# Nanobody variants against Immunity protein 50

The surface this nanobody covered on Immunity protein 50, from Sphingomonadales, consisted mostly of β-strands and adjoining loops, with exposed backbone, a hydrophobic patch and several charged side chains. None of these binders was made or tested, so every structure and binding effect here is a computed prediction.

Target sequence: MSGEKHPKLENVDLDTSYVLGVIYDDVSLTLEMDFHLLEGHPRFEHTDAEEGCYRKGFIRFSDMEDLRLKKTRAADSADLDLSVIESATLDGEYFHMLGGWGEIELTASSIRIAID

Starting nanobody: EVQLVESGGGLVQPGGSLRLSCAASGRTSYLLLEAWYRQAPGKGRELVAGIDLSGDTEYADSVKGRFTISRDNAKNTLYLQMNSLRPEDTAVYYCAASNRIPLGGNPYAESEMKYWGQGTLVTVSS

The two are predicted to dock like this:
Amino acid sequence: MSGEKHPKLENVDLDTSYVLGVIYDDVSLTLEMDFHLLEGHPRFEHTDAEEGCYRKGFIRFSDMEDLRLKKTRAADSADLDLSVIESATLDGEYFHMLGGWGEIELTASSIRIAID
Amino acid sequence: EVQLVESGGGLVQPGGSLRLSCAASGRTSYLLLEAWYRQAPGKGRELVAGIDLSGDTEYADSVKGRFTISRDNAKNTLYLQMNSLRPEDTAVYYCAASNRIPLGGNPYAESEMKYWGQGTLVTVSS
């Protein structure tokens, strides 16, 4: 994270979170997420899982500019875990993500984050 | 909303060809997945071919090399070119689409598709 972190993402590790779905409509792009919560997050609960504490939610981008969705071509899509994030950066209005599915890049003046 | 209307079905002899069309109307610029399914009498509905926003395609094993899915963005129309048709291809063919891509699991599971056409019958008979 190269800039100020969004308040809702404090103690959230996006790089080890999962993207579960991409929804695109008239006004927004929504990423359905399984957020990796770190100690200190209000929703954090200790868990027996080795991977840590995860909580579903979403990131919704509205009033977007320069939206680019680029899916990775896969030689064998049956073996590809599309939900894995390789890197994700939310820097002010700029969002960039690389993962098994591909690349998402945008600038949005309205960003809404919900963690269940 | 999105409305899908299939056309091009009919009766054809084994070895013949048909091209199905699916005209899409409404708010179609946000569709991320489009697909053809088919349902033979007495059977469940199965994926035939799918295409995503990047142009990547998927085919059922039973139709690989014979069927081709394609999209004309200017006409908002999805096509299924069916060659070397066989009696087991006899089915009602449905166009389907979604504005959502699930990234964990099967994006072409029937339950993931949001919009459906009414179907067009293809009969392959000698």

Numbering runs sequentially along each chain and follows no antibody scheme. At the start, the binder's CDR3 lay along the target strand from L20 to Y24, CDR2 sat by target L69 and K71, and CDR1 reached target V22 and Y24 through D26. Each round made one change to the incumbent, meaning the best binder so far.

## Round 1: S54E

With S54E in place, the target was predicted to be engaged about as well as by the incumbent. This CDR2 serine rested against target K71, and glutamate did the same. Despite the opposite charges, no salt bridge appeared, which may explain the lack of gain. S54 stayed.

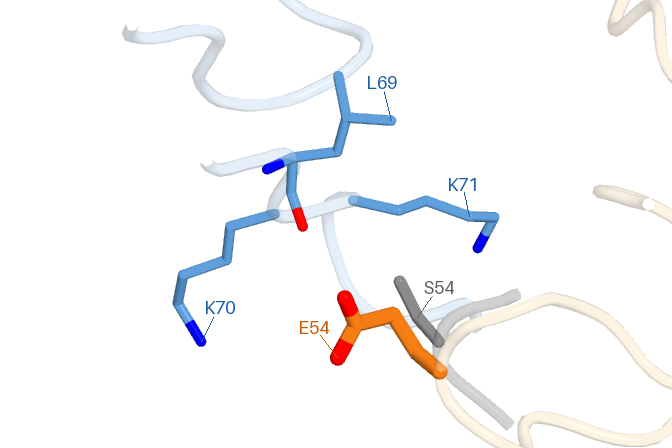
S54E beside target L69, K70 and K71, with the old side chain in gray, the new one in orange and target residues in blue. Dashes in these pictures mark polar contacts in a single prediction; the text counts only contacts that most of the models share.

## Round 2: S54Y

S54Y came next, and relative to the incumbent it lowered predicted affinity sharply. Serine had fitted against target K71, but with tyrosine the binder could not be placed reliably. Since glutamate had been tolerated, the rigid ring may have been too bulky here. The change was dropped.

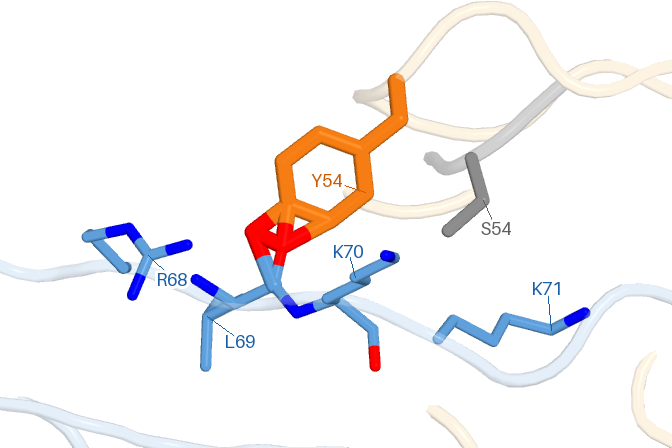
S54Y with target R68, L69, K70 and K71.

## Round 3: L53F

For L53F, the computed effect on binding was an increase. Leucine at this CDR2 position touched target L69, while phenylalanine kept that contact and also reached target W101. The broader ring probably covered more of the hydrophobic patch. This variant became the incumbent.

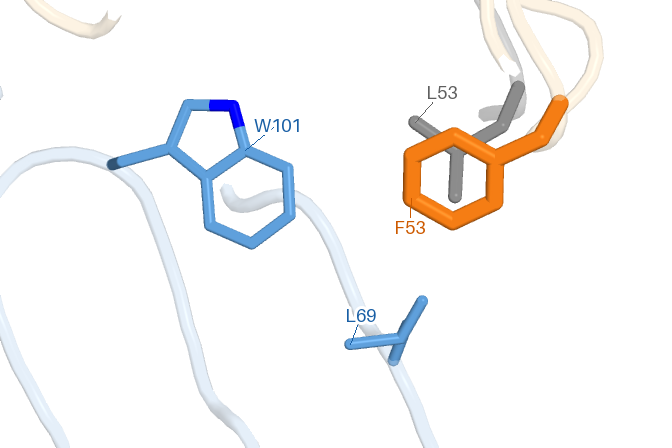
L53F with target L69 and W101.

## Round 4: R100M

What R100M did to predicted binding was weaken it severely. The CDR3 arginine had lain against target I23 and E32, forming a salt bridge with the latter. Methionine offers a long nonpolar chain but no charge, and it left the binding mode uncertain, suggesting that the charge mattered. R100 stayed.

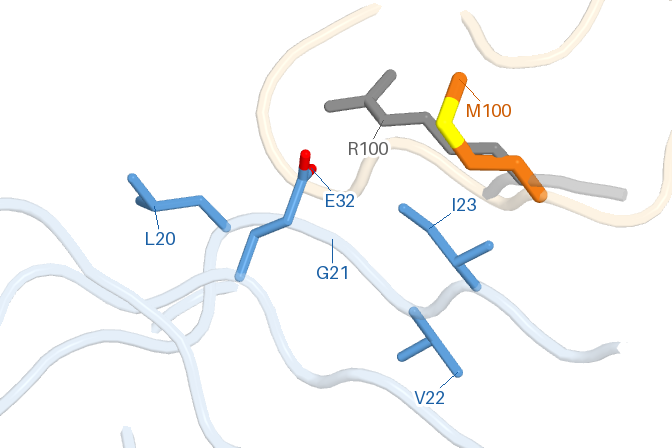
R100M near target L20 through I23 and E32.

## Round 5: I101E

I101E left the binder's predicted potency about where it was. Both residues made the same backbone hydrogen bond from CDR3 to target V22. Glutamate added a salt bridge to target K71 and a hydrogen bond to target W101, while binder L32, D56 and L103 picked up contacts with target V22, A74 and S83, respectively.

However, binder D56 lost its own bridge to target K71, so the lysine may simply have traded partners. The change was not kept.

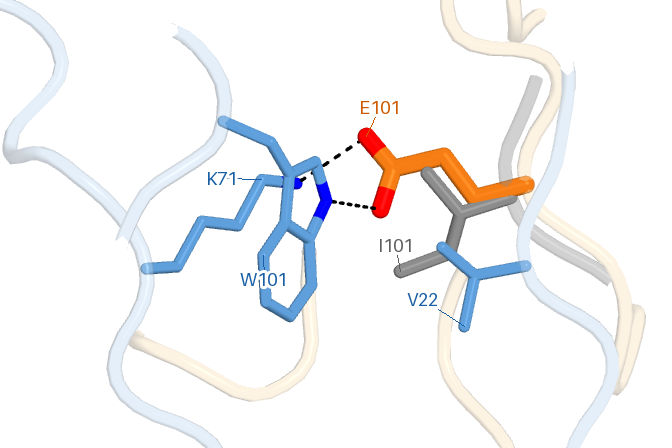
I101E with target V22, K71 and W101.

## Round 6: N99M

When N99M was assessed, it fell far short of the incumbent in predicted binding. This CDR3 asparagine had hydrogen-bonded to the backbone of target Y24 through both its own backbone and its side chain. Methionine lacks the side-chain amide, a plausible cost, but no dependable complex emerged to inspect. N99 stayed.

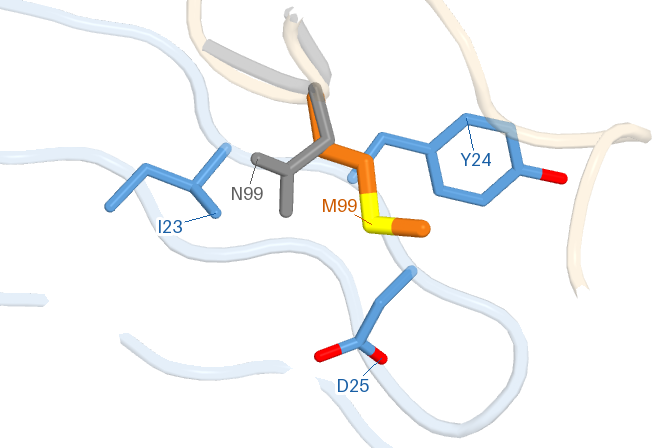
N99M beside target I23, Y24 and D25.

## Round 7: D56K

With D56K in place, modelled engagement of the target was far worse than the incumbent's. The CDR2 aspartate had paired with target K71, and the lysine variant had no trustworthy placement. Reversing the charge presumably turned attraction into repulsion. D56 was retained.

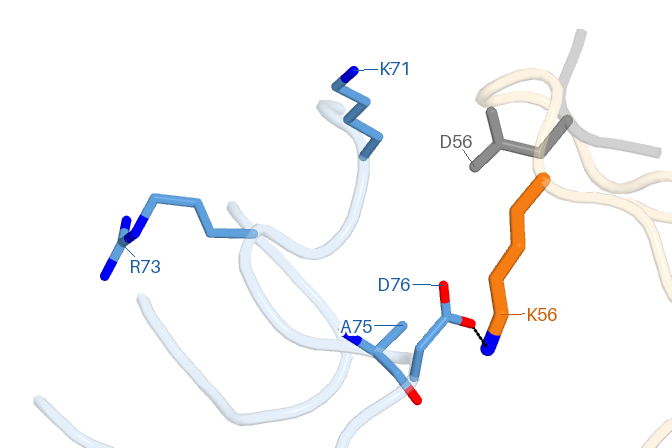
D56K near target K71, R73, A75 and D76.

## Round 8: G104V

G104V was tried next, and it raised predicted affinity over the incumbent. The CDR3 glycine only grazed target L20, and valine just brushed target L20 and S83, so the contacts hardly explain the gain. Valine may have restricted the loop's flexibility. The change joined L53F in the incumbent.

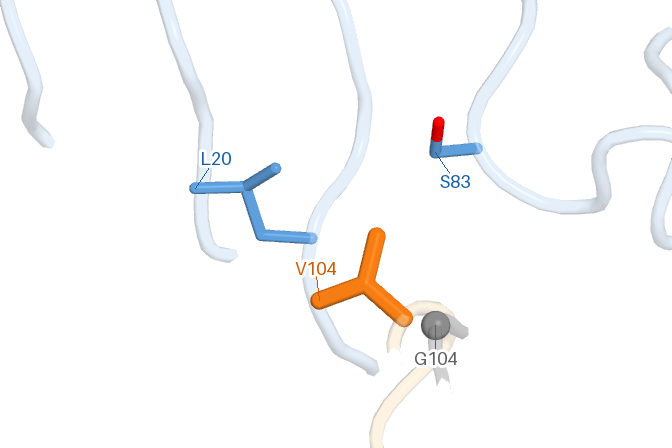
G104V with target L20 and S83.

## Round 9: R100F

For R100F, the computed effect on binding was a large decrease. Phenylalanine kept arginine's packing against target I23 and E32 and extended it to target G21 and V22. But the salt bridge was gone, and binder S54 lost contact with target K71. Wider packing apparently could not replace the charge pair, and R100 stayed.

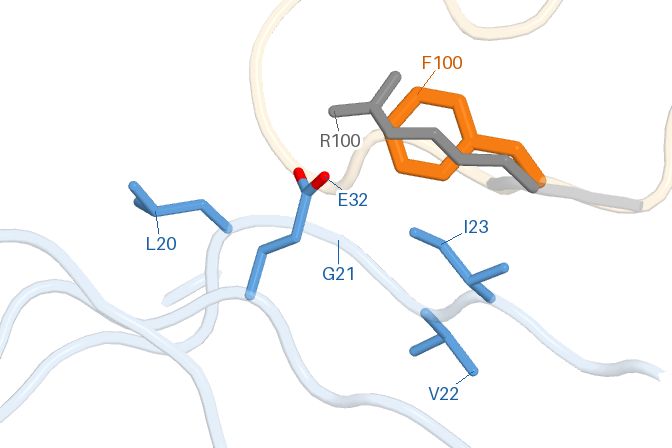
R100F alongside target L20 through I23 and E32.

## Round 10: N99L

What N99L did to modelled binding was weaken it. Leucine preserved the main-chain hydrogen bond with target Y24 but lost the one made by asparagine's side chain. The two residues are similar in size, which points to the missing polar group as the likely cause. The change was discarded.

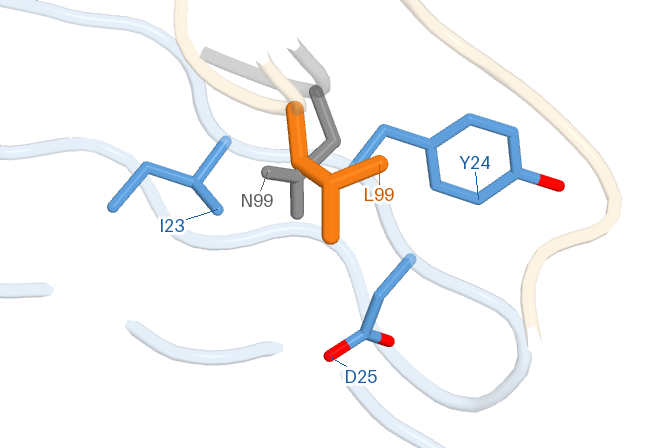
N99L with target I23, Y24 and D25.

## Round 11: I101V

I101V made the binder neither clearly more nor less potent in the prediction. Valine kept isoleucine's backbone hydrogen bond to target V22. As with glutamate earlier, this suggested a position that worked mainly through its main chain. The incumbent kept I101.

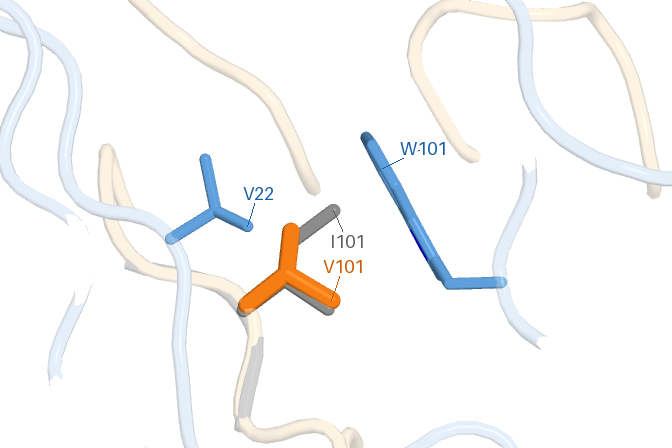
I101V beside target V22 and W101.

## Round 12: L103I

On assessment, L103I underperformed the incumbent in predicted binding. The CDR3 leucine nestled among target V19, L20, L82 and W101, with a backbone hydrogen bond to L20. Isoleucine kept all of this and also touched target G21 and S83, so lost contacts cannot explain the result. Branching nearer the backbone may have fitted less comfortably. L103 stayed.

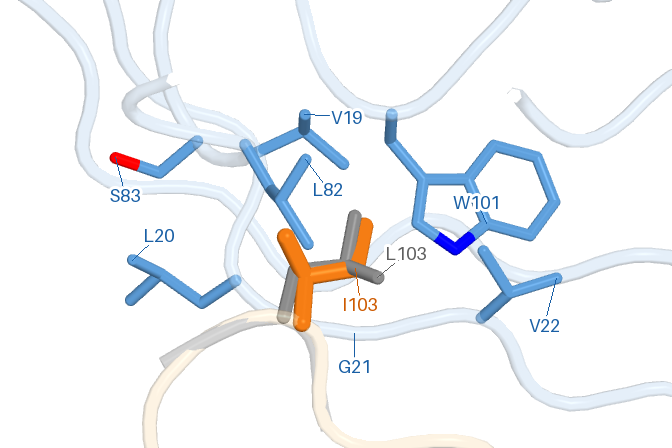
L103I among target V19 through V22, L82, S83 and W101.

## Round 13: L32F

With L32F in place, the target was predicted to be engaged better than by the incumbent. There, the CDR1 leucine had touched only target Y24, whereas phenylalanine spanned target V22, I23, Y24 and L69. Binder I101 also settled against target V22. The ring probably filled hydrophobic space that leucine had left open, and the change was carried forward.

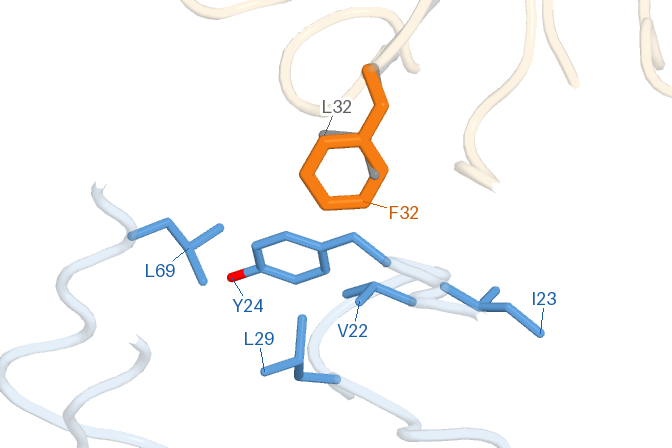
L32F with target V22, I23, Y24, L29 and L69.

## Round 14: Y30G

Y30G followed, and predicted affinity was neither raised nor lowered appreciably. The CDR1 tyrosine had leaned on target Y24, which glycine scarcely reached. That contact seemingly contributed little, a reminder that a residue can touch the target without doing much work. The incumbent kept Y30.

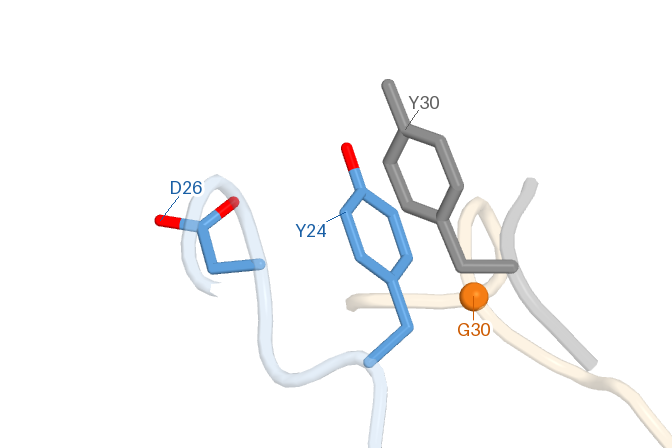
Y30G near target Y24 and D26.

## Round 15: R100S

For R100S, the computed effect on binding was a steep drop. Serine still touched target I23 but lost both the packing and the salt bridge with target E32, and binder I101 no longer packed against target V22. Flexible, aromatic and small polar replacements had all fared badly, with loss of charge the likeliest common cause. R100 stayed.

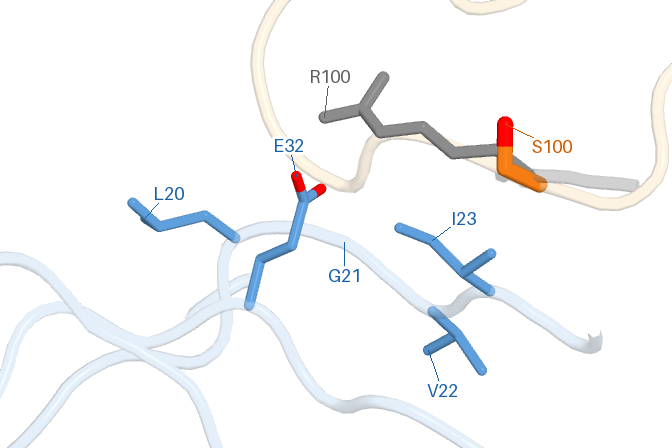
R100S with target L20 through I23 and E32.

## Round 16: E112Y

What E112Y did to predicted binding was weaken it. Neither glutamate nor tyrosine at this CDR3 position made lasting contact with the target, so the interface offers no explanation. An indirect effect on loop shape or overall charge is possible. The change was dropped.

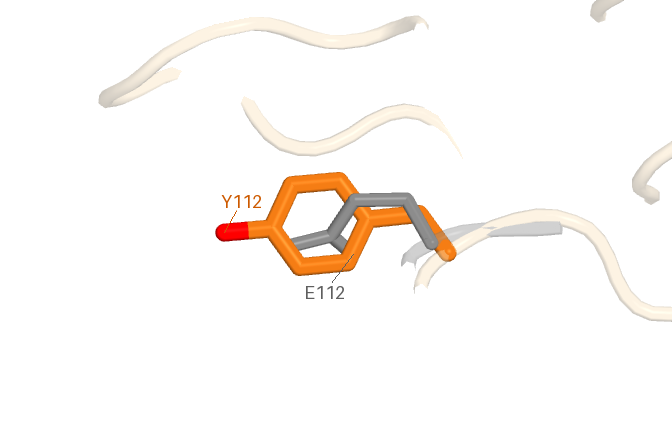
E112Y, with no target residue close enough to be drawn.

## Round 17: N99F

N99F rendered the binder less potent in the prediction. Phenylalanine kept the main-chain hydrogen bond to target Y24, but its packing moved from Y24 to target I23, and the side-chain hydrogen bond vanished. As with methionine and leucine, a nonpolar group seemed a poor substitute for the amide. N99 stayed.

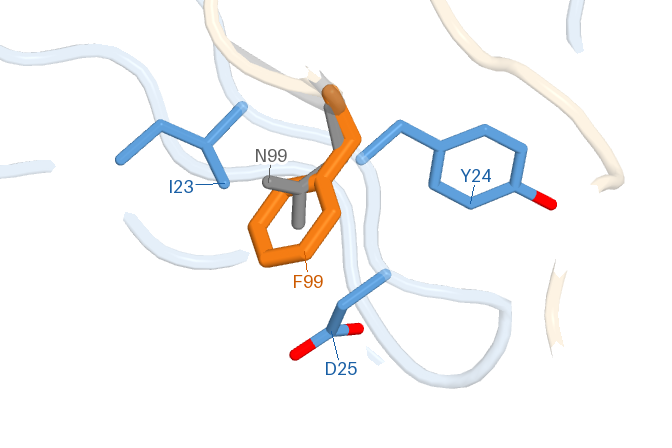
N99F next to target I23, Y24 and D25.

## What this target wants from a binder

The top-ranked variant combined L32F, L53F and G104V. It was predicted to bind far better than the start, and its interface was modelled with confidence.

Final nanobody: EVQLVESGGGLVQPGGSLRLSCAASGRTSYLFLEAWYRQAPGKGRELVAGIDFSGDTEYADSVKGRFTISRDNAKNTLYLQMNSLRPEDTAVYYCAASNRIPLVGNPYAESEMKYWGQGTLVTVSS

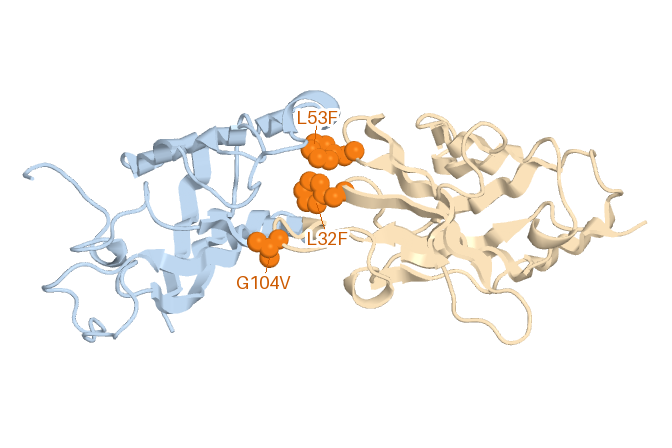
The whole final complex, with the target in pale blue, the binder in pale orange and side chains that differ from the start as orange spheres.

The predictions favored a CDR3 that paired with the target's strand, with binder positions 99, 101 and 103 bonding through their backbones to target Y24, V22 and L20. Along that stretch they preferred asparagine at 99 for its extra hydrogen bond, arginine at 100 opposite target E32, leucine over isoleucine at 103, and valine over glycine at 104.

Beside the strand, they favored phenylalanine at binder positions 32 and 53, covering the hydrophobic surface around target V22, Y24, L69 and W101. Binder D52 and D56 paired with target K71, and binder R27 with target D26, although of these only D56 was varied. Binder positions 30 and 101 tolerated the replacements tried.

The predictions argued against an uncharged residue at binder position 100, a nonpolar one at 99, a positive charge at 56, and tyrosine at 54 or 112. Added hydrophobic bulk was favored where it extended existing nonpolar packing, and disfavored where it cost a salt bridge or hydrogen bond.